Engineer: The target is a Stage 0 sporulation protein A homolog from Eubacteriales, and the chain shown may be only one domain of it. The binder is a three-helix miniprotein of 68 residues.
Target sequence: MGMKVLVVDDHPIVRAGIKSILLKEFDIHEAYEASNKKEALNLLETKNIELAIIDLKLKEEEGLDIISEIKLKQSKSKFIVISSAISNSDFIRGEHIGVDGYILKSSNIEDLIYAVNTVNRGIKYYHPSIVQYKLGNNTSFTVNRLTSREKDILIEVSKGLSNVDIAEKLFLSESTVKKHVSSILGKLSLSKRSQVAYYMNSVELGGIEG
Starting binder: SEAATQRQLDRLLALVEGSRDAELRALIRRGQRRLAGRSVSERLYQFARMAVQHIENRAARGEPDPDQ

Computed backbone of the complex, before any changes:
């Protein structure tokens, strides 16, 4: 019995190509396509998708928003994200919401095949570059000391939201958010709130000078 | 089925020919000549692989997508 898959990508050629590769390499019962968040959510809600491969950047939308929304509806689907780069913020969020695999766009297509096989076995897949960079990096280790709530707040601070906006979004009091922000800054060894966005972006640059 | 595979190949080739990415069109046209005589399934796989890799490599280099 073949599996049902979904490919979400706003590039029609990439989407068609990935679908064709999956159909050749795996026993697929049905392969669905979506080019945006609305289409993807509709299919995930109605088609019993077992595996979704989602581009992290979809024009003006974030692929992780699709995954977070459908998981609130207790989806059992497995999710592999594809990205040209994975920021600290995206990685932290992806791990928090339960992304099952991460593939870099610079990877050979064979990495997609290995990722699908790995995820189908119930094992998370990380492109080797992510393992060497993110998991071996002090940033990933330091962030893991944060509570789940602190990680939620860290993500919103990194986007530039005020404490009032964060409180409203996460259904917390402003004083609770302020307390958590202070705790986060202490744990990350930062003295100013403004440093959070810079801190989150520094690992993406990797100290590489152009 | 073979008919379904042919439809997917036709769709992929039409998308490539309609692309503003001249390098992609040239790449796939060379592939069509080189893989003439191969099965529909093999041609579809190789063209899909070539097209996806080309587009993703361009994006990874930070180059603009001609079709965007």
């Amino acid at each position: 019995m073949g599996m049902k898959v979904l490919v979400v990508d706003d590039h029609p050629i990439v989407r068609a190509g990935i679908k064709s590769i999956l159909l050749k390499e795996f026993d697929i019962h049905e392969a669905y396509e979506a080019s945006n968040k609305k289409e993807a959510l509709n299919l995930l809600e109605t088609k019993n998708i077992e595996l979704a491969i989602i581009d992290l950047k979809l024009k003006e939308e974030e692929g992780l928003d699709i995954i977070s929304e459908i998981k609130l509806k207790q989806s059992k689907s497995k999710f592999i994200v594809i990205s040209s780069a994975i920021s600290n913020s995206d990685f932290i969020r992806g791990e928090h919401i339960g992304v099952d695999g991460y593939i870099l766009k610079s990877s050979n297509i064979e990495d997609l095949i290995y990722a699908v096989n790995t995820v189908n076995r119930g094992i998370k897949y990380y492109h080797p570059s992510i393992v060497q960079y993110k998991l071996g990096n002090n940033t990933s280790f330091t962030v893991n000391r944060l509570t789940s709530r602190e990680k939620d707040i860290l993500i919103e601070v990194s986007k530039g939201l005020s404490n009032v906006d964060i409180a409203e979004k996460l259904f917390l009091s402003e004083s609770t958010v302020k307390k958590h922000v202070s705790s986060i800054l202490g744990k990350l060894s930062l003295s100013k709130r403004s440093q959070v966005a810079y801190y989150m972006n520094s690992v993406e640059l990797g100290g590489i000078e152009g | 089925s073979e008919a379904a595979t042919q439809r997917q190949l036709d769709r992929l080739l039409a998308l490539v020919e309609g692309s503003r990415d001249a390098e992609l069109r040239a790449l796939i046209r060379r592939g069509q000549r080189r893989l003439a005589g191969r099965s529909v399934s093999e041609r579809l796989y190789q063209f899909a692989r070539m097209a996806v890799q080309h587009i993703e490599n361009r994006a990874a280099r930070g180059e603009p997508d001609p079709d965007q």
Where do the two meet?

Analyst: On the target, the site centers on a helix running from Pro12 to Glu25, with greasy Ile13, Val14 and Ile21, small Gly17, and basic Lys19 and Lys24. Beside it lie the loop from Lys105 to Asn108 and the start of the next helix, at Ile109 and Glu110. The binder covers this with helices 1 and 3, plus Asp65 in its C-terminal loop, which hydrogen-bonds to the target's His11. The structures are models, and every change in binding discussed here is computed; none has been measured.

Engineer: The first candidate has three replacements: glutamine 8 to arginine, serine 41 to glutamate and glutamine 68 to serine. Does predicted binding drop?

Analyst: In the starting design, all three residues only graze the target: Gln8 near Lys19, Ser20 and Leu23, Ser41 near Lys24, and Gln68 near Asp10, His11 and Lys59. Predicted binding doesn't drop; it climbs by a large margin, and all three replacements carry forward. Arg8 now rests on the target's Leu23, and Glu41 forms a salt bridge with its Lys24, while Ser68 touches nothing steadily. Opposite charges at Lys24 probably help, but the three shares can't be separated.

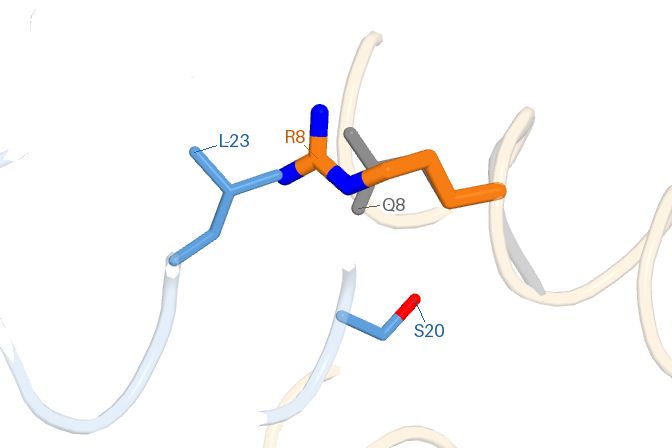
Glutamine 8 to arginine, with the old side chain in gray, the new one in orange and the target's Ser20 and Leu23 in blue; the old binder is laid onto the new pose. Throughout, dashed lines are the polar contacts of just the one model drawn; the text counts only contacts that most of the models share.

Engineer: Next, aspartate 65 to leucine, alone. Which is predicted to bind more tightly, this candidate or the incumbent?

Analyst: Asp65 is the loop residue that hydrogen-bonds to the target's His11. The incumbent is predicted to bind far more tightly, so it stays. Leu65 has no steady contact with the target. The likely reason is that leucine's side chain can't hydrogen-bond, so the link to His11 is lost.

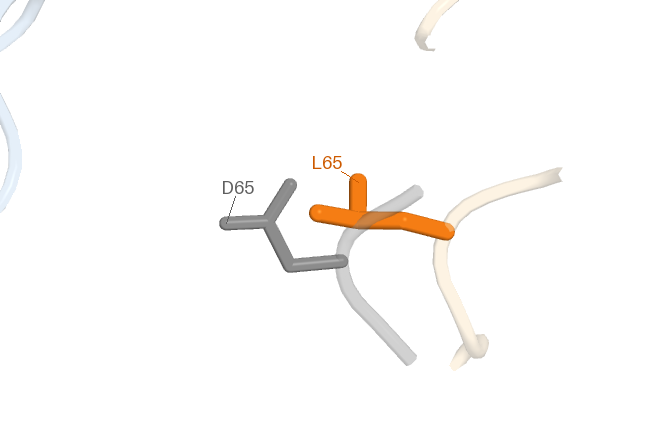
Aspartate 65 to leucine, with the old binder laid onto the new pose and no target residue close enough to be drawn.

Engineer: Now glutamate 56 to aspartate, glutamate 63 to valine and serine 68 back to glutamine. Is the binder predicted to be stickier?

Analyst: Glu56, on helix 3, lies against the target's Lys105 but also sits near its Asp9, a like charge. Glu63 and Ser68 make no steady contact. The prediction is plainly stickier, and this candidate becomes the incumbent. Asp56 keeps its place against Lys105, and the clash of charge with Asp9 is no longer seen. That relief may contribute, but Val63 and Gln68 changed too, so the credit stays shared.

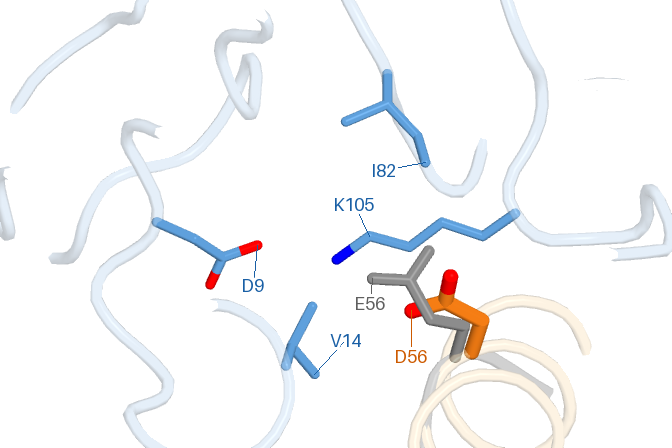
Glutamate 56 to aspartate, with the target's Asp9, Val14, Ile82 and Lys105.

Engineer: The next candidate combines valine 16 to alanine, glutamate 41 to isoleucine and aspartate 56 back to glutamate. How does predicted binding change?

Analyst: Val16 sits on the target's Ile13, Glu41 pairs with Lys24, and Asp56 lies against Lys105. Predicted binding erodes severely, and the incumbent stays. The model settles on no reliable pose, so new contacts can't be read. Isoleucine can't pair with Lys24 and alanine offers less greasy surface to Ile13; either could contribute, but nothing here separates them.

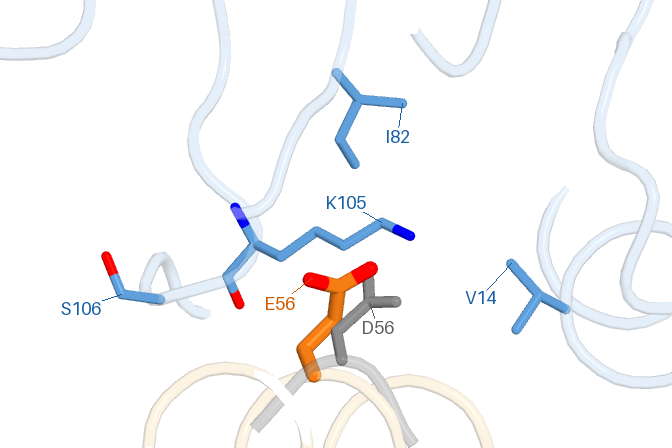
Aspartate 56 to glutamate, laid onto the earlier design's pose, with the target's Val14, Ile82, Lys105 and Ser106.

Engineer: Glutamate 41 to aspartate, on its own. The charge is kept and the side chain is shorter. Does predicted binding drop?

Analyst: Glu41 holds its salt bridge with the target's Lys24. Yes, predicted binding drops, plainly though not drastically, and the incumbent stays. Asp41 only grazes Lys24, and Val52 loses its contact with the target's Ile109. Aspartate is probably too short to keep the salt bridge.

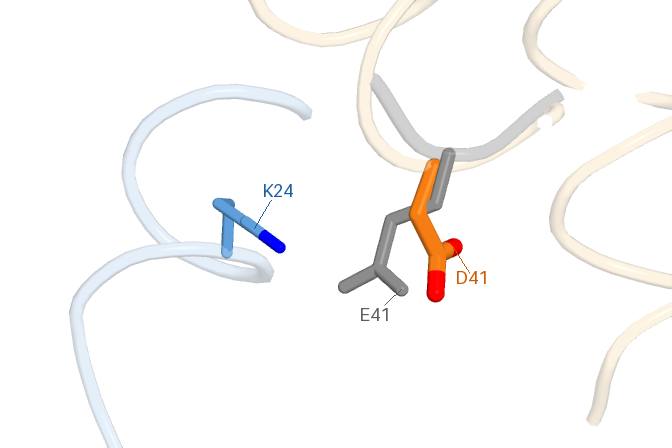
Glutamate 41 to aspartate, with the target's Lys24.

Engineer: Then alanine 48 to arginine, arginine 49 to glycine and aspartate 65 to glutamate. Which is predicted to bind more tightly, candidate or incumbent?

Analyst: Ala48 nestles against the target's Gly17 and Ile21. Arg49 covers Ile21 and Ile109 and forms a salt bridge with Glu110, and Asp65 bonds to His11. The incumbent is favored by a wide margin in the prediction and stays. There is again no dependable pose to read. Glycine has no side chain to replace Arg49's contacts, a plausible part of the loss, but the three changes are not separated.

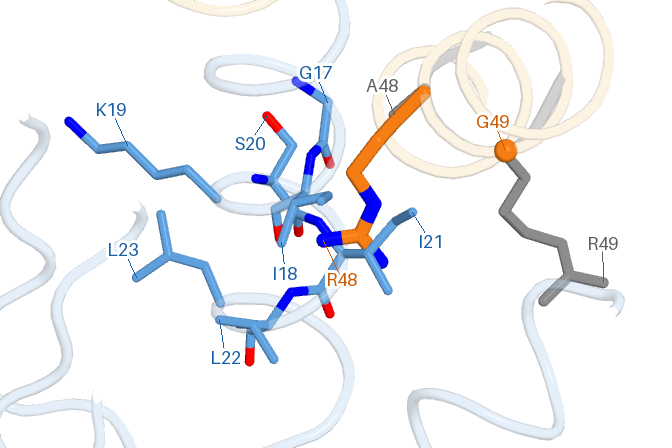
Alanine 48 to arginine and arginine 49 to glycine, laid onto the earlier design's pose, with the target's helix from Gly17 to Leu23.

Engineer: Leucine 15 to phenylalanine, leucine 44 to histidine and tyrosine 45 to isoleucine come together. Is this predicted to be stickier?

Analyst: Leu15 covers the target's Pro12 and Ile13, and Leu44 covers Ser20. Tyr45 spans Ile21, Lys24 and Glu25, with a hydrogen bond to Glu25. The candidate is predicted to be far less sticky, so the incumbent stays. The model gives no trustworthy pose. Isoleucine can't replace tyrosine's hydrogen bond, which may matter, though the blame can't be assigned.

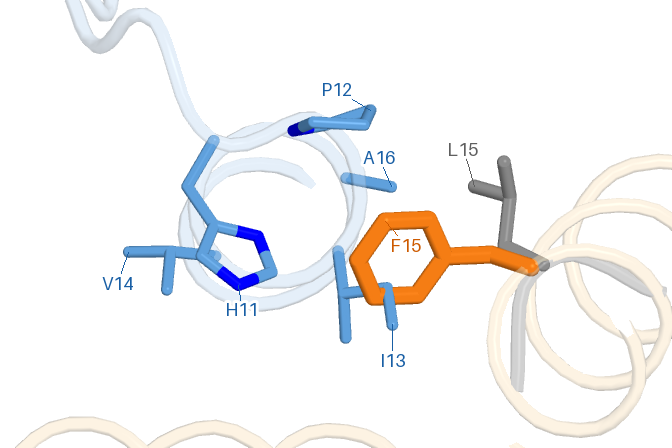
Leucine 15 to phenylalanine, laid onto the earlier design's pose, with the target's His11, Pro12, Ile13, Val14 and Ala16.

Engineer: Three methionines next: leucine 12, alanine 48 and aspartate 56 are each replaced. How does predicted binding change?

Analyst: Leu12 just brushes the target's Ile13, Ala48 sits on Gly17 and Ile21, and Asp56 lies against Lys105. Predicted binding falls heavily, and the incumbent stays. Met48 now touches Ala16, Gly17 and Ser20 but not Ile21; Met56 adds Ile82; Met12 touches nothing steadily. Arg8 swaps Leu23 for a hydrogen bond to Ser20. Methionine's bulk at position 48 may be awkward beside the helix, but the contacts don't account for so large a fall.

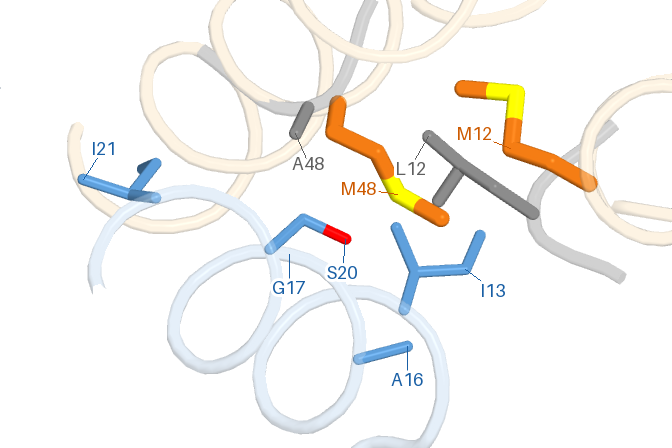
Alanine 48 and leucine 12 to methionine, with the target's Ile13, Ala16, Gly17, Ser20 and Ile21.

Engineer: Arginine 11 to glutamine, asparagine 57 to isoleucine and alanine 59 to leucine. Does predicted binding drop?

Analyst: Arg11 forms a salt bridge with the target's Glu33, despite having Arg15 and Lys19 nearby. Asn57 and Ala59 only skim the loops around Ser84, Lys105 and Ser106. Yes, there is a large predicted drop, and the incumbent stays. Gln11 and Ile57 have no steady contact, Leu59 still only skims, and the whole pose shifts, costing Tyr45 and Gln53 their hydrogen bonds to the target. Glutamine carries no charge to pair with Glu33, a likely but unisolated factor.

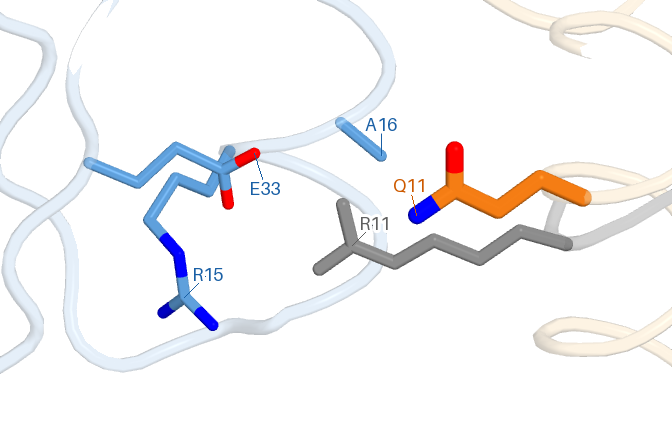
Arginine 11 to glutamine, with the target's Arg15, Ala16 and Glu33.

Engineer: Aspartate 56 to tryptophan, alone. Which is predicted to bind more tightly?

Analyst: Asp56 touches only the target's Lys105. The candidate is predicted to bind plainly more tightly and becomes the incumbent. Trp56 reaches Ile82, Ile103, Lys105, Ile109 and Leu112, and Gln53 also settles on Ile109. A large, greasy side chain probably suits this mostly hydrophobic patch better than a small acid.

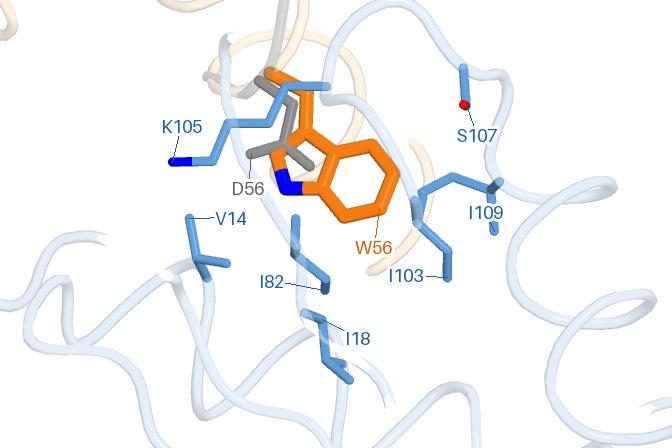
Aspartate 56 to tryptophan, with the target's Val14, Ile18, Ile82, Ile103, Lys105, Ser107 and Ile109.

Engineer: Leucine 44 to serine, alone. Does it make the binder stickier in the prediction?

Analyst: Leu44 rests on the target's Ser20. The candidate is predicted to be about equally sticky, so the incumbent stays. Ser44 barely reaches Ser20, and Ala48 loses Ile21. Leucine's greasy surface probably gains little against a polar serine.

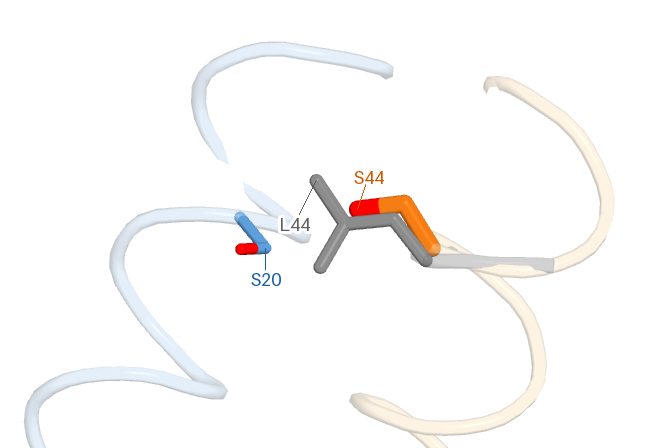
Leucine 44 to serine, with the target's Ser20.

Engineer: Leucine 15 to methionine, alanine 51 to glutamate and alanine 59 to histidine. What happens to predicted binding?

Analyst: Leu15 covers the target's Pro12 and Ile13, while Ala51 and Ala59 make only light contact, with Ile13 and with Ser84 and Lys105. Predicted binding weakens plainly, and the incumbent stays. Yet contacts are gained: Met15 keeps both partners, Glu51 bonds to the backbone of Gly17, and His59 bonds to Lys105. Against that, Val16 loses Ile13 and Ala48 loses Ile21. Those greasy losses may outweigh the polar gains, but the contacts don't settle it.

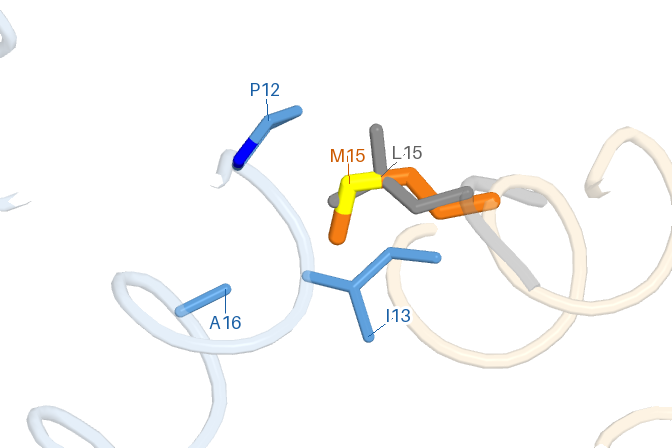
Leucine 15 to methionine, with the target's Pro12, Ile13 and Ala16.

Engineer: Arginine 8 to leucine, phenylalanine 47 to leucine and tryptophan 56 back to aspartate. Does predicted binding drop?

Analyst: Arg8 lies on the target's Leu23, Trp56 covers the patch from Ile82 to Leu112, and Phe47 has no steady target contact. Yes, the predicted drop is large, and the incumbent stays. No pose is reliable enough to interpret. Losing tryptophan's greasy surface probably contributes, but Asp56 served an earlier incumbent, so it may not explain everything.

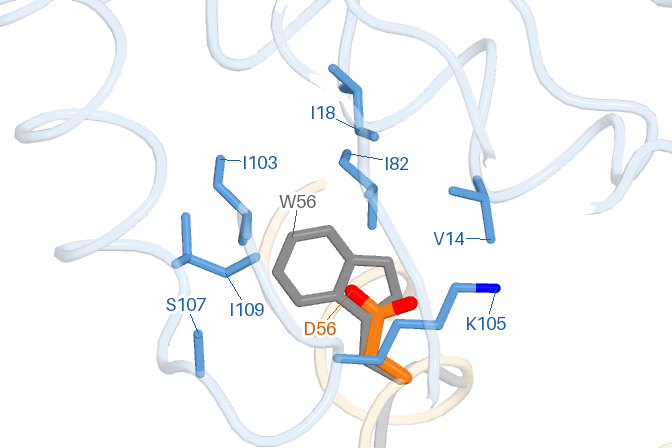
Tryptophan 56 to aspartate, laid onto the earlier design's pose, with the target's Val14, Ile18, Ile82, Ile103, Lys105, Ser107 and Ile109.

Engineer: Leucine 12 to arginine, leucine 15 to lysine and glutamine 53 to methionine. Which is predicted to bind more tightly?

Analyst: Leu12 skims the target's Ile13 and Ala16, and Leu15 covers Pro12 and Ile13. Gln53's side chain bonds to the backbone of Ser107 and Ile109. The incumbent is predicted to bind plainly more tightly and stays. Arg12 gains hydrogen bonds to Ser20 and the backbone of Ala16, but Lys15 loses Pro12, and Met53 touches the loop without hydrogen bonds. Methionine's side chain can't replace glutamine's bonds, a probable cost within a mixed result.

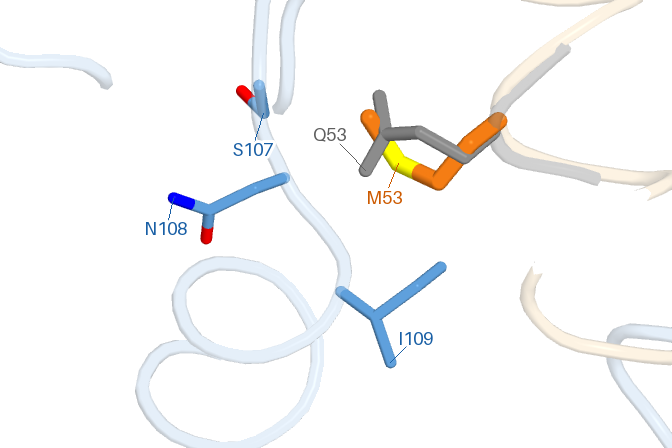
Glutamine 53 to methionine, with the target's Ser107, Asn108 and Ile109.

Engineer: Tryptophan 56 to methionine, alone. Is it predicted to be stickier?

Analyst: Trp56 covers the target's Ile82, Ile103, Lys105, Ile109 and Leu112. The prediction is about equally sticky, so the incumbent stays. Met56 touches Ile82, Lys105 and Ser107, while Val52 gains Ile21 and Gln53 gains Asn108. Methionine is also greasy and fairly long, which probably makes it an adequate substitute.

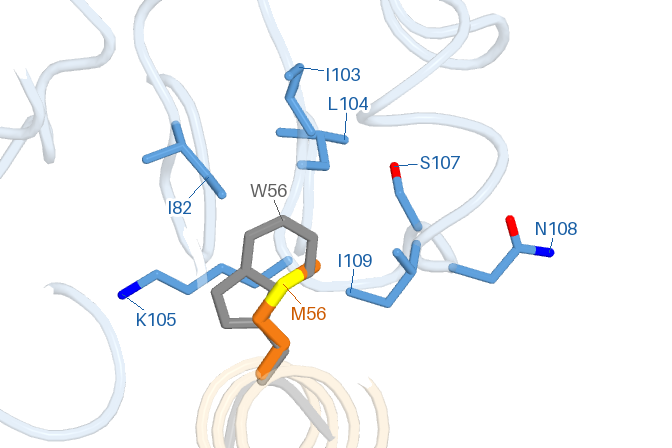
Tryptophan 56 to methionine, with the target's Ile82, Ile103, Leu104, Lys105, Ser107, Asn108 and Ile109.

Engineer: Which design stands as the overall best?

Analyst: The one with Trp56, predicted to bind far better than the start. It differs from it by Arg8, Glu41, Trp56 and Val63.
Final binder: SEAATQRRLDRLLALVEGSRDAELRALIRRGQRRLAGRSVEERLYQFARMAVQHIWNRAARGVPDPDQ

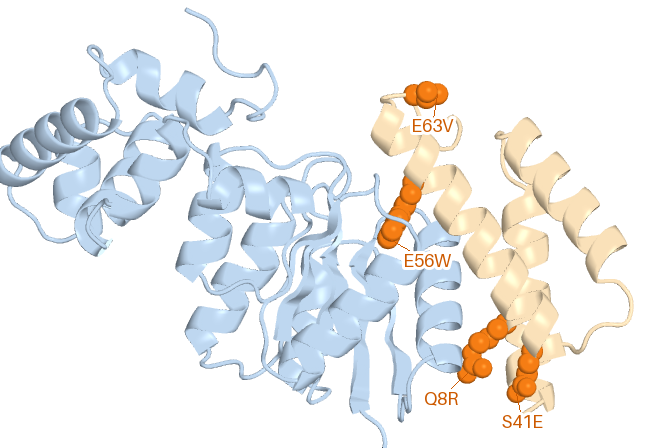
The whole final complex, with the target in pale blue, the binder in pale orange and the side chains that differ from the start as orange spheres.

Engineer: What, then, does this target want from a binder?

Analyst: The predictions favor a greasy side chain at position 56, over Ile82 and Lys105; tryptophan and methionine look equivalent there, and tryptophan beats aspartate. They favor keeping Asp65 for His11, since leucine there is costly. At position 41 they favor glutamate over the shorter aspartate, although its salt bridge with Lys24 is not among the steady contacts of the final model.

Other lessons are less certain, because the edits came in groups. Keeping Leu15 and Val16 over Pro12 and Ile13, small Ala48 beside Gly17, and Tyr45 near Glu25 looks prudent. So does keeping Arg11 for Glu33, Arg49 for Glu110, and Gln53 for the backbone around Ser107. Position 44 is forgiving, at least toward serine. What to avoid is giving up a well-placed charge or hydrogen bond, or assuming that more contacts mean tighter predicted binding.